Q: The target is a DUF5662 family protein from Fictibacillus.

Target sequence: MPAYGKYLLYIFEHKLNVFIECWKLGLYVQAFTHDLSKLHPAEFFTYAKKFYSDEKPSEVEWQYAWLHHQHHNKHHWNYWVVDQLKREAVPIPRKFILEMICDYKSISRR

Starting nanobody, numbered sequentially: EVQLVESGGGVVQPGGSLRLSCVASRIDVGTGGMAWYRQTPGNQRDWLATIIINDIKFYADSVKGRFTVSRDNAKNTVYLQMNSLRPEDTALYYCRDYKYDYWGQGTLVTVSS

The predicted pose of the binder on its target:
Amino acid sequence: MPAYGKYLLYIFEHKLNVFIECWKLGLYVQAFTHDLSKLHPAEFFTYAKKFYSDEKPSEVEWQYAWLHHQHHNKHHWNYWVVDQLKREAVPIPRKFILEMICDYKSISRR
Amino acid sequence: EVQLVESGGGVVQPGGSLRLSCVASRIDVGTGGMAWYRQTPGNQRDWLATIIINDIKFYADSVKGRFTVSRDNAKNTVYLQMNSLRPEDTALYYCRDYKYDYWGQGTLVTVSS
């Protein structure tokens, strides 16, 4: 299972990088909780295949994992969208905006 | 599958301007989160700008005031307008989507004196 091991290593590296950025901004809770849902079976296996396996997930498999991620992460802008056809989000609380920025700055290798 | 194609890179003198384009397929740039990054040799990719829903835009401090991210939903395209270019802006510029976490192949920008 080299894909799962590689994805676990990625998760650890990414969370550490985001932790550092979040801590600088005083986002102490979010420093620990960022992207924990990636360890949930609804996301983990599909994401690992997506990025680290020759056998890629189907589009439907990927969309399920992505929906789970969106619904469980307030630092994802889609969490705040009521009606996709309007292409609008309700106002996003500042701490989640800041977490998004931390996420963007914390690029790990892909 | 999702594809992102960057274009608009080239050679420009310091102080010049360029507009980069990223044409997307199989995602809606109007509701997706789209970003620009750049990479110089020997370094990790640096985040530059992100546009998300409601035309909310974020910029790295190094480019704020010089670069502008925008999109055209009808063409499913994201742009990076780069003004007041400096030699240190020389890099390979990448477009990224946040839904599928795809990257384009990049477009080279060279700012030479």
């Amino acid at each position: 299972m080299p894909a799962y091991g590689k994805y676990l290593l990625y998760i650890f590296e990414h969370k550490l990088n985001v932790f550092i950025e979040c801590w600088k901004l005083g986002l102490y809770v979010q420093a620990f909780t960022h992207d924990l849902s990636k360890l949930h079976p609804a996301e983990f296996f599909t994401y690992a295949k997506k990025f680290y396996s020759d056998e890629k997930p189907s589009e439907v498999e990927w969309q399920y994992a992505w929906l789970h991620h969106q619904h469980h992460n307030k630092h994802h802008w889609n969490y705040w969208v009521v009606d996709q056809l309007k292409r609008e989000a309700v106002p996003i609380p500042r701490k989640f905006i800041l977490e998004m920025i931390c996420d963007y700055k914390s690029i790990s290798r892909r | 599958e999702v594809q992102l194609v960057e274009s608009g890179g080239g050679v420009v003198q310091p102080g010049g301007s360029l507009r980069l384009s990223c044409v997307a397929s199989r995602i809606d740039v109007g509701t997706g989160g789209m970003a620009w990054y750049r990479q110089t040799p020997g370094n990790q990719r640096d985040w530059l700008a992100t546009i998300i829903i409601n035309d909310i835009k974020f910029y790295a401090d190094s480019v704020k005031g010089r670069f502008t991210v925008s999109r055209d939903n009808a063409k499913n395209t994201v742009y990076l307008q780069m003004n007041s270019l400096r030699p240190e802006d020389t890099a390979l510029y990448y477009c990224r989507d946040y839904k599928y976490d795809y990257w384009g192949q990049g477009t080279l920008v060279t700012v030479s004196s």

A: Every structure and outcome here reflects a computed view of the interface, not a laboratory measurement.

Q: What does K99I/D101W do in the binder's CDR3?

A: Predicted affinity rises. D101 touched target F51 and formed a salt bridge with R110; tryptophan gives up that bridge but lies against target F51, W62 and I107. I99 keeps lysine's contact with target W66 and adds a backbone hydrogen bond to W62. Covering more of these nonpolar helical residues plausibly helps, though neither mutation is isolated. This variant becomes the reference.

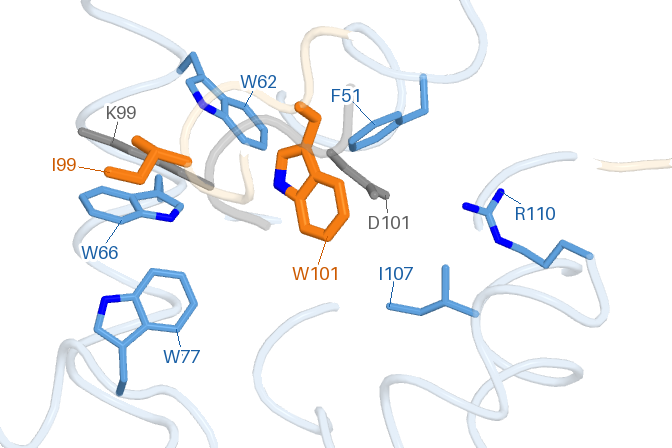
K99I/D101W near target F51, W62, W66, I107 and R110, with old side chains gray, new ones orange and target residues blue. These views use one predicted model apiece and draw its polar contacts as dashes; some don't hold up in repeat predictions, and the text doesn't count them.

Q: How about G33N/I99R, in CDR1 and CDR3?

A: The predicted loss is large. N33, like glycine, only grazes target W77, and now Y104 too. R99 still meets target W66 but lacks the backbone bond to W62, and binder T31 loses its bond to target W77. New framework contacts apparently fail to compensate.

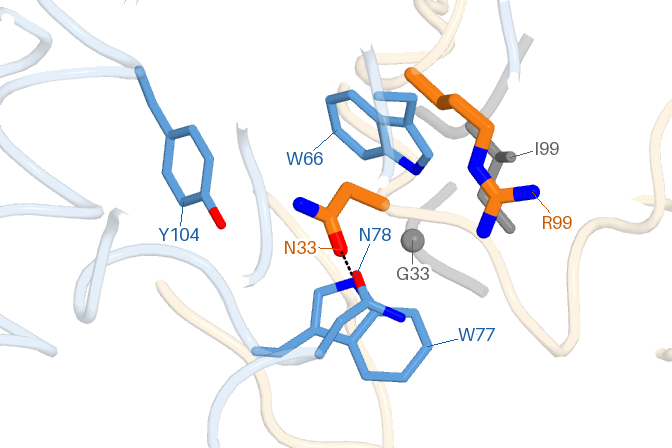
G33N/I99R with target W66, W77, N78 and Y104.

Q: And V29I/I99K?

A: It is predicted to diminish binding. CDR1 position 29 makes no lasting target contact with either side chain. Lysine retains target W66 but drops the backbone bond to W62, while binder T31, N54 and I56 each lose a contact. An indirect effect of I29 remains possible.

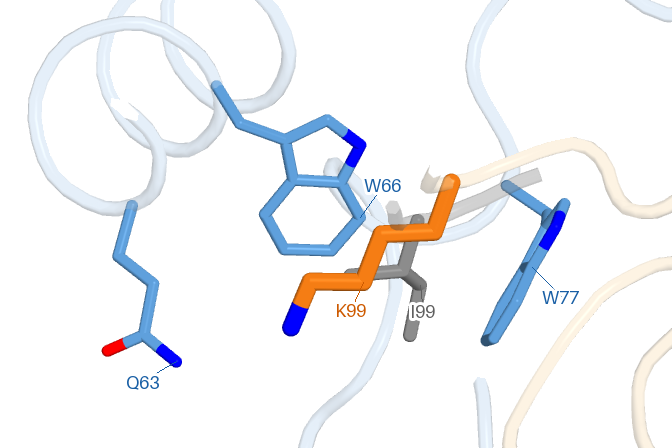
I99K with target Q63, W66 and W77.

Q: What follows from G30F/T50A, in CDR1 and CDR2?

A: Predicted affinity falls sharply, and the complex cannot be modelled reliably. In the reference, G30 skims target R87 and T50 rests against target Y104. Phenylalanine might crowd CDR1 and alanine might leave a gap, but both are guesses.

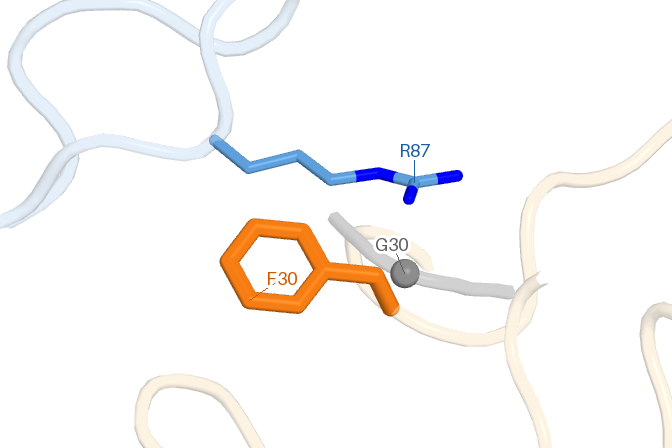
G30F beside target R87.

Q: What about I52V/F58G in CDR2?

A: That brings a predicted loss. V52 keeps target W77 and exchanges M100 for Y104. F58 covered target I97, M100, I101 and Y104, whereas glycine merely brushes I101. Uncovering this hydrophobic helical surface is the likelier cost.

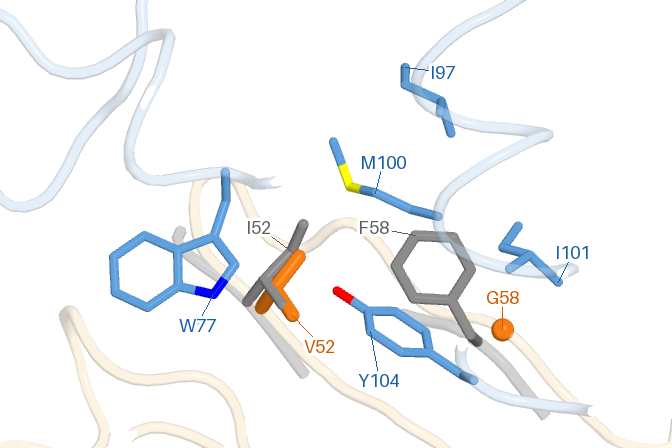
I52V/F58G with target W77, I97, M100, I101 and Y104.

Q: How does G30D/Y98F fare, in CDR1 and CDR3?

A: Predicted affinity falls. D30 turns a glancing contact with target R87 into a salt bridge, but F98 retains only Y104 of tyrosine's target partners, W77 and Y104. Binder T31, N54 and I56 also lose contacts. An added charge pair may be worth less than the packing surrendered.

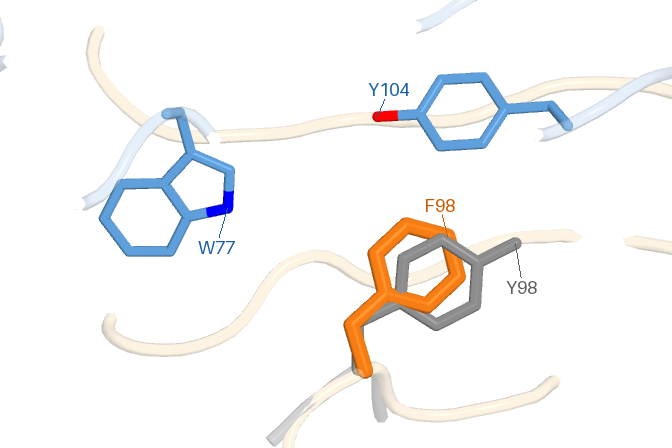
Y98F with target W77 and Y104.

Q: What happens with N54F/I99P/W101D, across CDR2 and CDR3?

A: The combination is predicted to diminish binding, and the nanobody shifts. F54 trades asparagine's hydrogen bond to the target A89 backbone for contact with R87 and E88. P99, with no backbone NH, keeps target W66 but loses the W62 bond. D101 regains the salt bridge to target R110 while leaving F51, W62 and I107, which plausibly contributes to the loss.

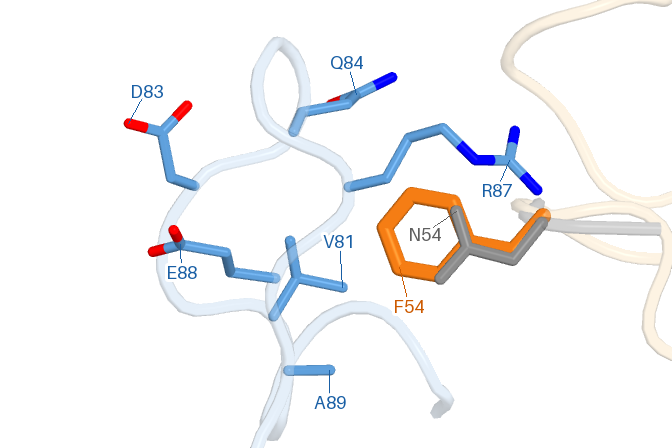
N54F near target R87, E88 and A89, with the old binder laid onto the new pose.

Q: And T31Y/I52V, in CDR1 and CDR2?

A: There is a large predicted loss, with no dependable placement of the binder. T31 hydrogen-bonded to target W77 and Q84 and touched R87, while I52 met target W77 and M100. Tyrosine may be too bulky here, but valine also appeared in an earlier loss, so the blame is unresolved.

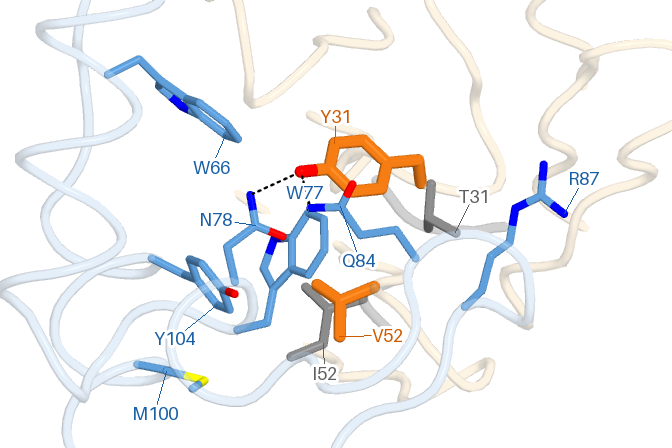
T31Y/I52V with target W77, Q84, R87 and M100.

Q: What does G33I/N54W/I99K do across the three CDRs?

A: Predicted affinity rises sharply. I33 reaches target W66, where glycine only grazed W77. W54 sacrifices the hydrogen bond to target A89 and spreads over V81, Q84, R87, E88 and A89, a mostly loop surface that seems to suit a broad ring. K99 meets target W62 and W66 and hydrogen-bonds to Q63.

The pose shifts, and binder D28 and T31 let go of target R87. Since I99K also featured in a loss, its value may depend on its surroundings. All three mutations pass into the new reference.

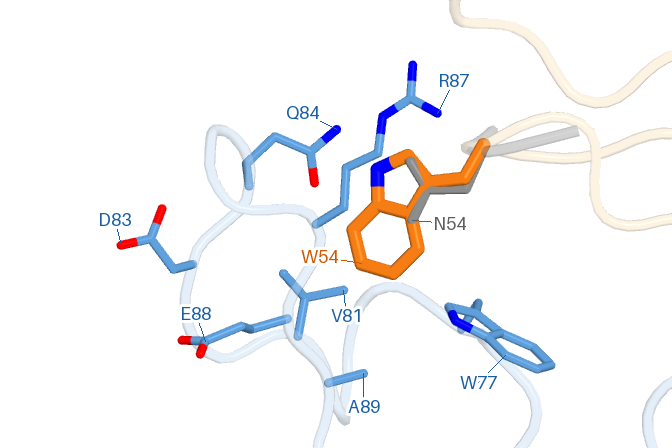
N54W near target V81, Q84, R87, E88 and A89, with the old binder laid onto the new pose.

Q: What about W54E/K99T?

A: Predicted affinity drops steeply, and the binder adopts a different pose. E54 holds none of tryptophan's contacts. T99 leaves target W62, Q63 and W66 for backbone bonds with W77 and A89. Glutamate, small and charged, is probably a poor substitute for the ring's broad face.

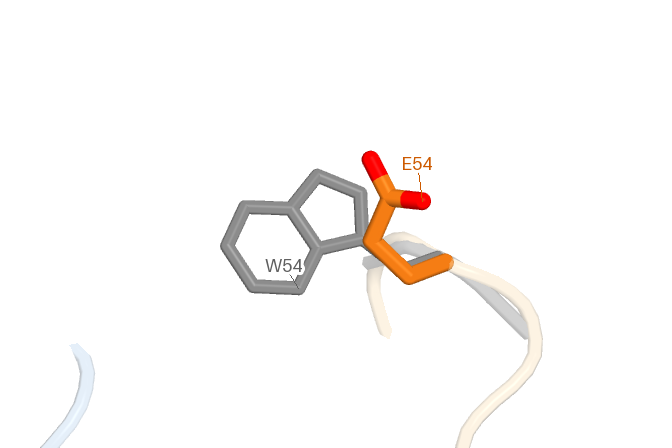
W54E with the old binder laid onto the new pose and no target residue close enough to draw.

Q: How does W54Y/F58W fare in CDR2?

A: It is predicted to diminish binding greatly, and no trustworthy arrangement emerges. Tyrosine offers less surface to the target patch that W54 covered, while tryptophan may not fit where F58 met target W77, I101 and Y104. Both explanations are tentative.

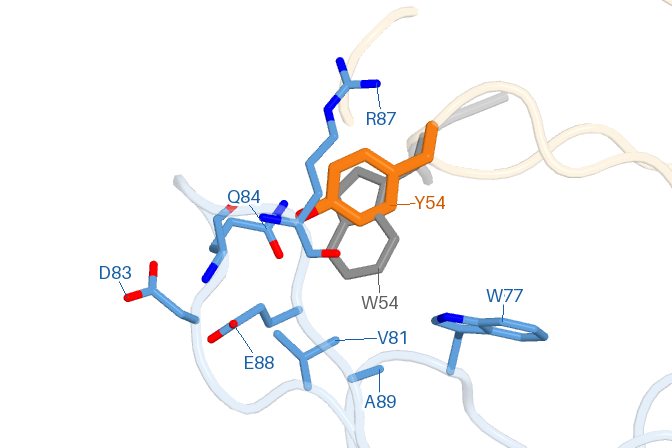
W54Y near target V81, Q84, R87, E88 and A89, with the variant laid onto the earlier design's pose.

Q: And I53M/F58D/Y98N, in CDR2 and CDR3?

A: Again the predicted loss is large and the binding geometry uncertain. I53 and F58 both touched target W77. Y98 lay against target W66, H76 and Y104 and hydrogen-bonded to D103. Replacing both rings with small polar groups probably strips away much packing; methionine's role is unclear.

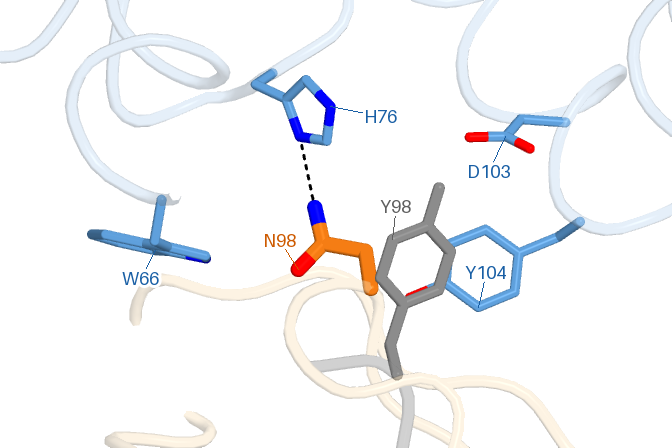
Y98N with target W66, H76, D103 and Y104.

Q: What comes of K99Y/W101D in CDR3?

A: Predicted affinity falls. Y99 keeps target W62 and W66, hydrogen-bonding to W62 instead of Q63. W101 sat among target Y10, Y47, F51, Y52 and R110; aspartate retains only F51 and R110, the latter with a salt bridge. That bridge seems poor payment for the aromatic contacts. Binder I33 also loses target W66.

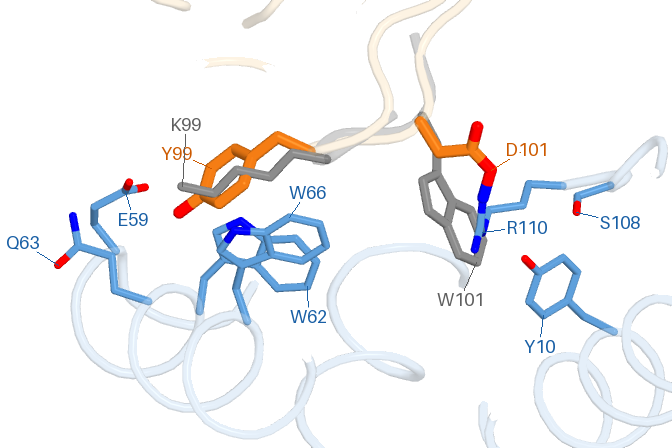
K99Y/W101D with target Y10, W62, Q63, W66 and R110.

Q: What about Y100H/Y102M, also in CDR3?

A: This one is predicted to boost binding. Y100 touched target K50, E59 and W62, hydrogen-bonding to E59, while histidine only skims K50, F51 and W62. Neither residue at 102 engages the target steadily. Binder Q44 gains target R109, and binder W101 loses R110. These contacts do not explain the gain, but both mutations join the reference.

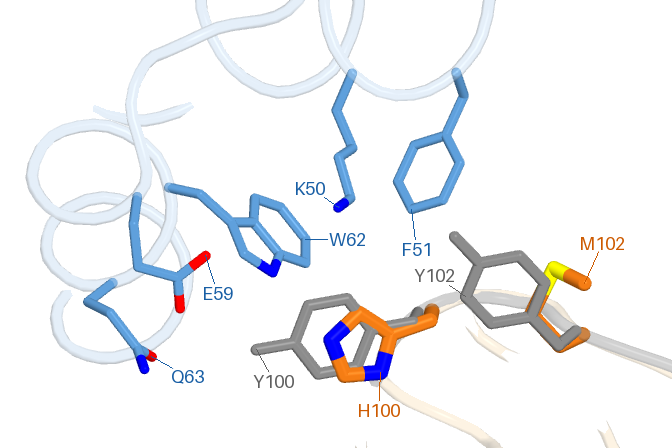
Y100H/Y102M with target K50, F51, E59 and W62.

Q: What does W54Y/W101D do?

A: The result is a predicted loss. Y54 keeps only R87 and E88 of the target surface under W54, which also included W77, V81, Q84 and A89. D101 bonds to target R110 and still touches F51, but abandons Y10, Y47 and Y52. Shrinking either tryptophan could be responsible.

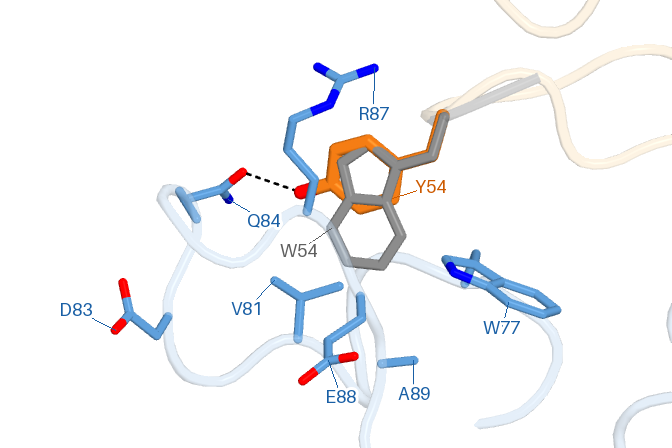
W54Y with target W77, V81, Q84, R87, E88 and A89.

Q: And R96G/Y98T in CDR3?

A: Predicted affinity falls a long way. R96 leaned on target I107, and Y98 spanned target W66, H76, D103, Y104 and I107. Neither replacement keeps a stable contact, presumably because both are too short. Binder I56 and F58 also lose target W77.

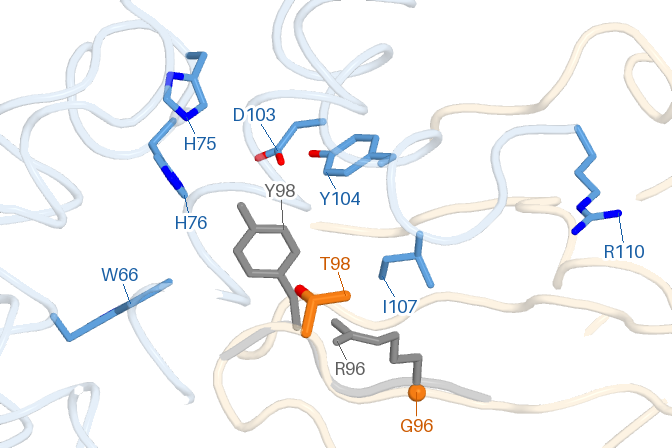
R96G/Y98T with target W66, H76, D103, Y104 and I107.

Q: How does W54F/Y98V fare?

A: It is predicted to diminish binding. F54 preserves target W77, V81, Q84 and R87 and adds a backbone bond to R87, but misses E88 and A89. V98 loses all of tyrosine's contacts, including the hydrogen bond to target D103, making it the stronger suspect.

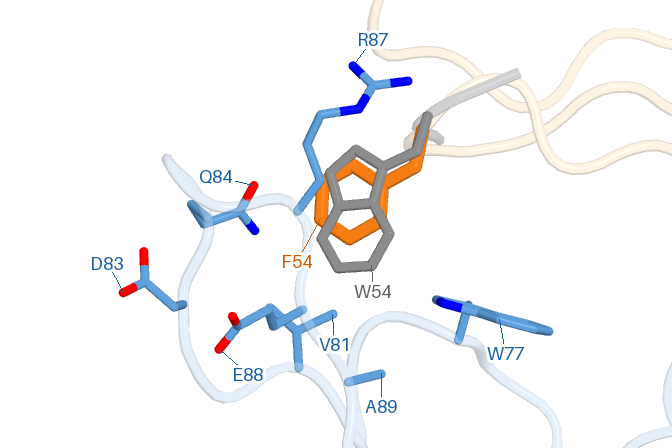
W54F with target W77, V81, Q84, R87, E88 and A89.

Q: Which design comes out best overall?

A: The reference carrying G33I/N54W/Y100H/D101W/Y102M, with lysine restored at 99. Its predicted gain over the start is large, and its interface is modelled with confidence.

Final sequence: EVQLVESGGGVVQPGGSLRLSCVASRIDVGTGIMAWYRQTPGNQRDWLATIIIWDIKFYADSVKGRFTVSRDNAKNTVYLQMNSLRPEDTALYYCRDYKHWMWGQGTLVTVSS

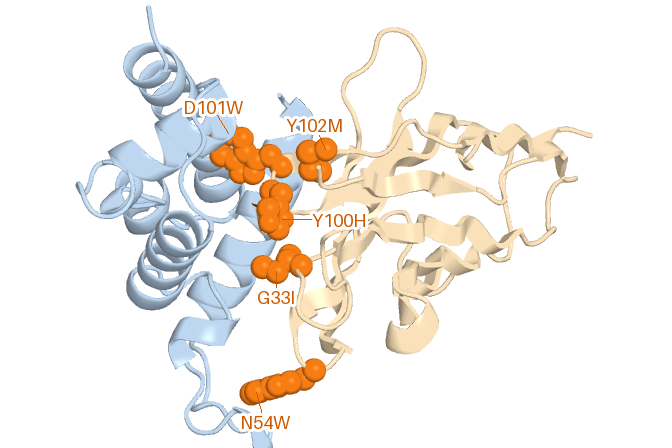
The whole final complex, with the target pale blue, the binder pale orange and side chains that differ from the start as orange spheres.

Q: What does this target want from a binder?

A: The predictions favor broad aromatic packing. They prefer tryptophan at binder 54, over target W77 and the surface from V81 to A89, and at binder 101, among target Y10, Y47, F51 and Y52. Binder 98 suits tyrosine, whose ring meets target W66 and Y104 and which hydrogen-bonds to D103. Binder 58 suits phenylalanine, against target W77, I101 and Y104.

In support, binder I33 and K99 meet target W66, isoleucines 52, 53 and 56 meet target W77, and framework Y37 and W47 lie along the helix bearing target Y104.

The predictions argue against shrinking the key rings, enlarging binder 58, or exchanging aromatic contact for a salt bridge to target R110. Because every variant combines mutations, each single-position preference remains an inference.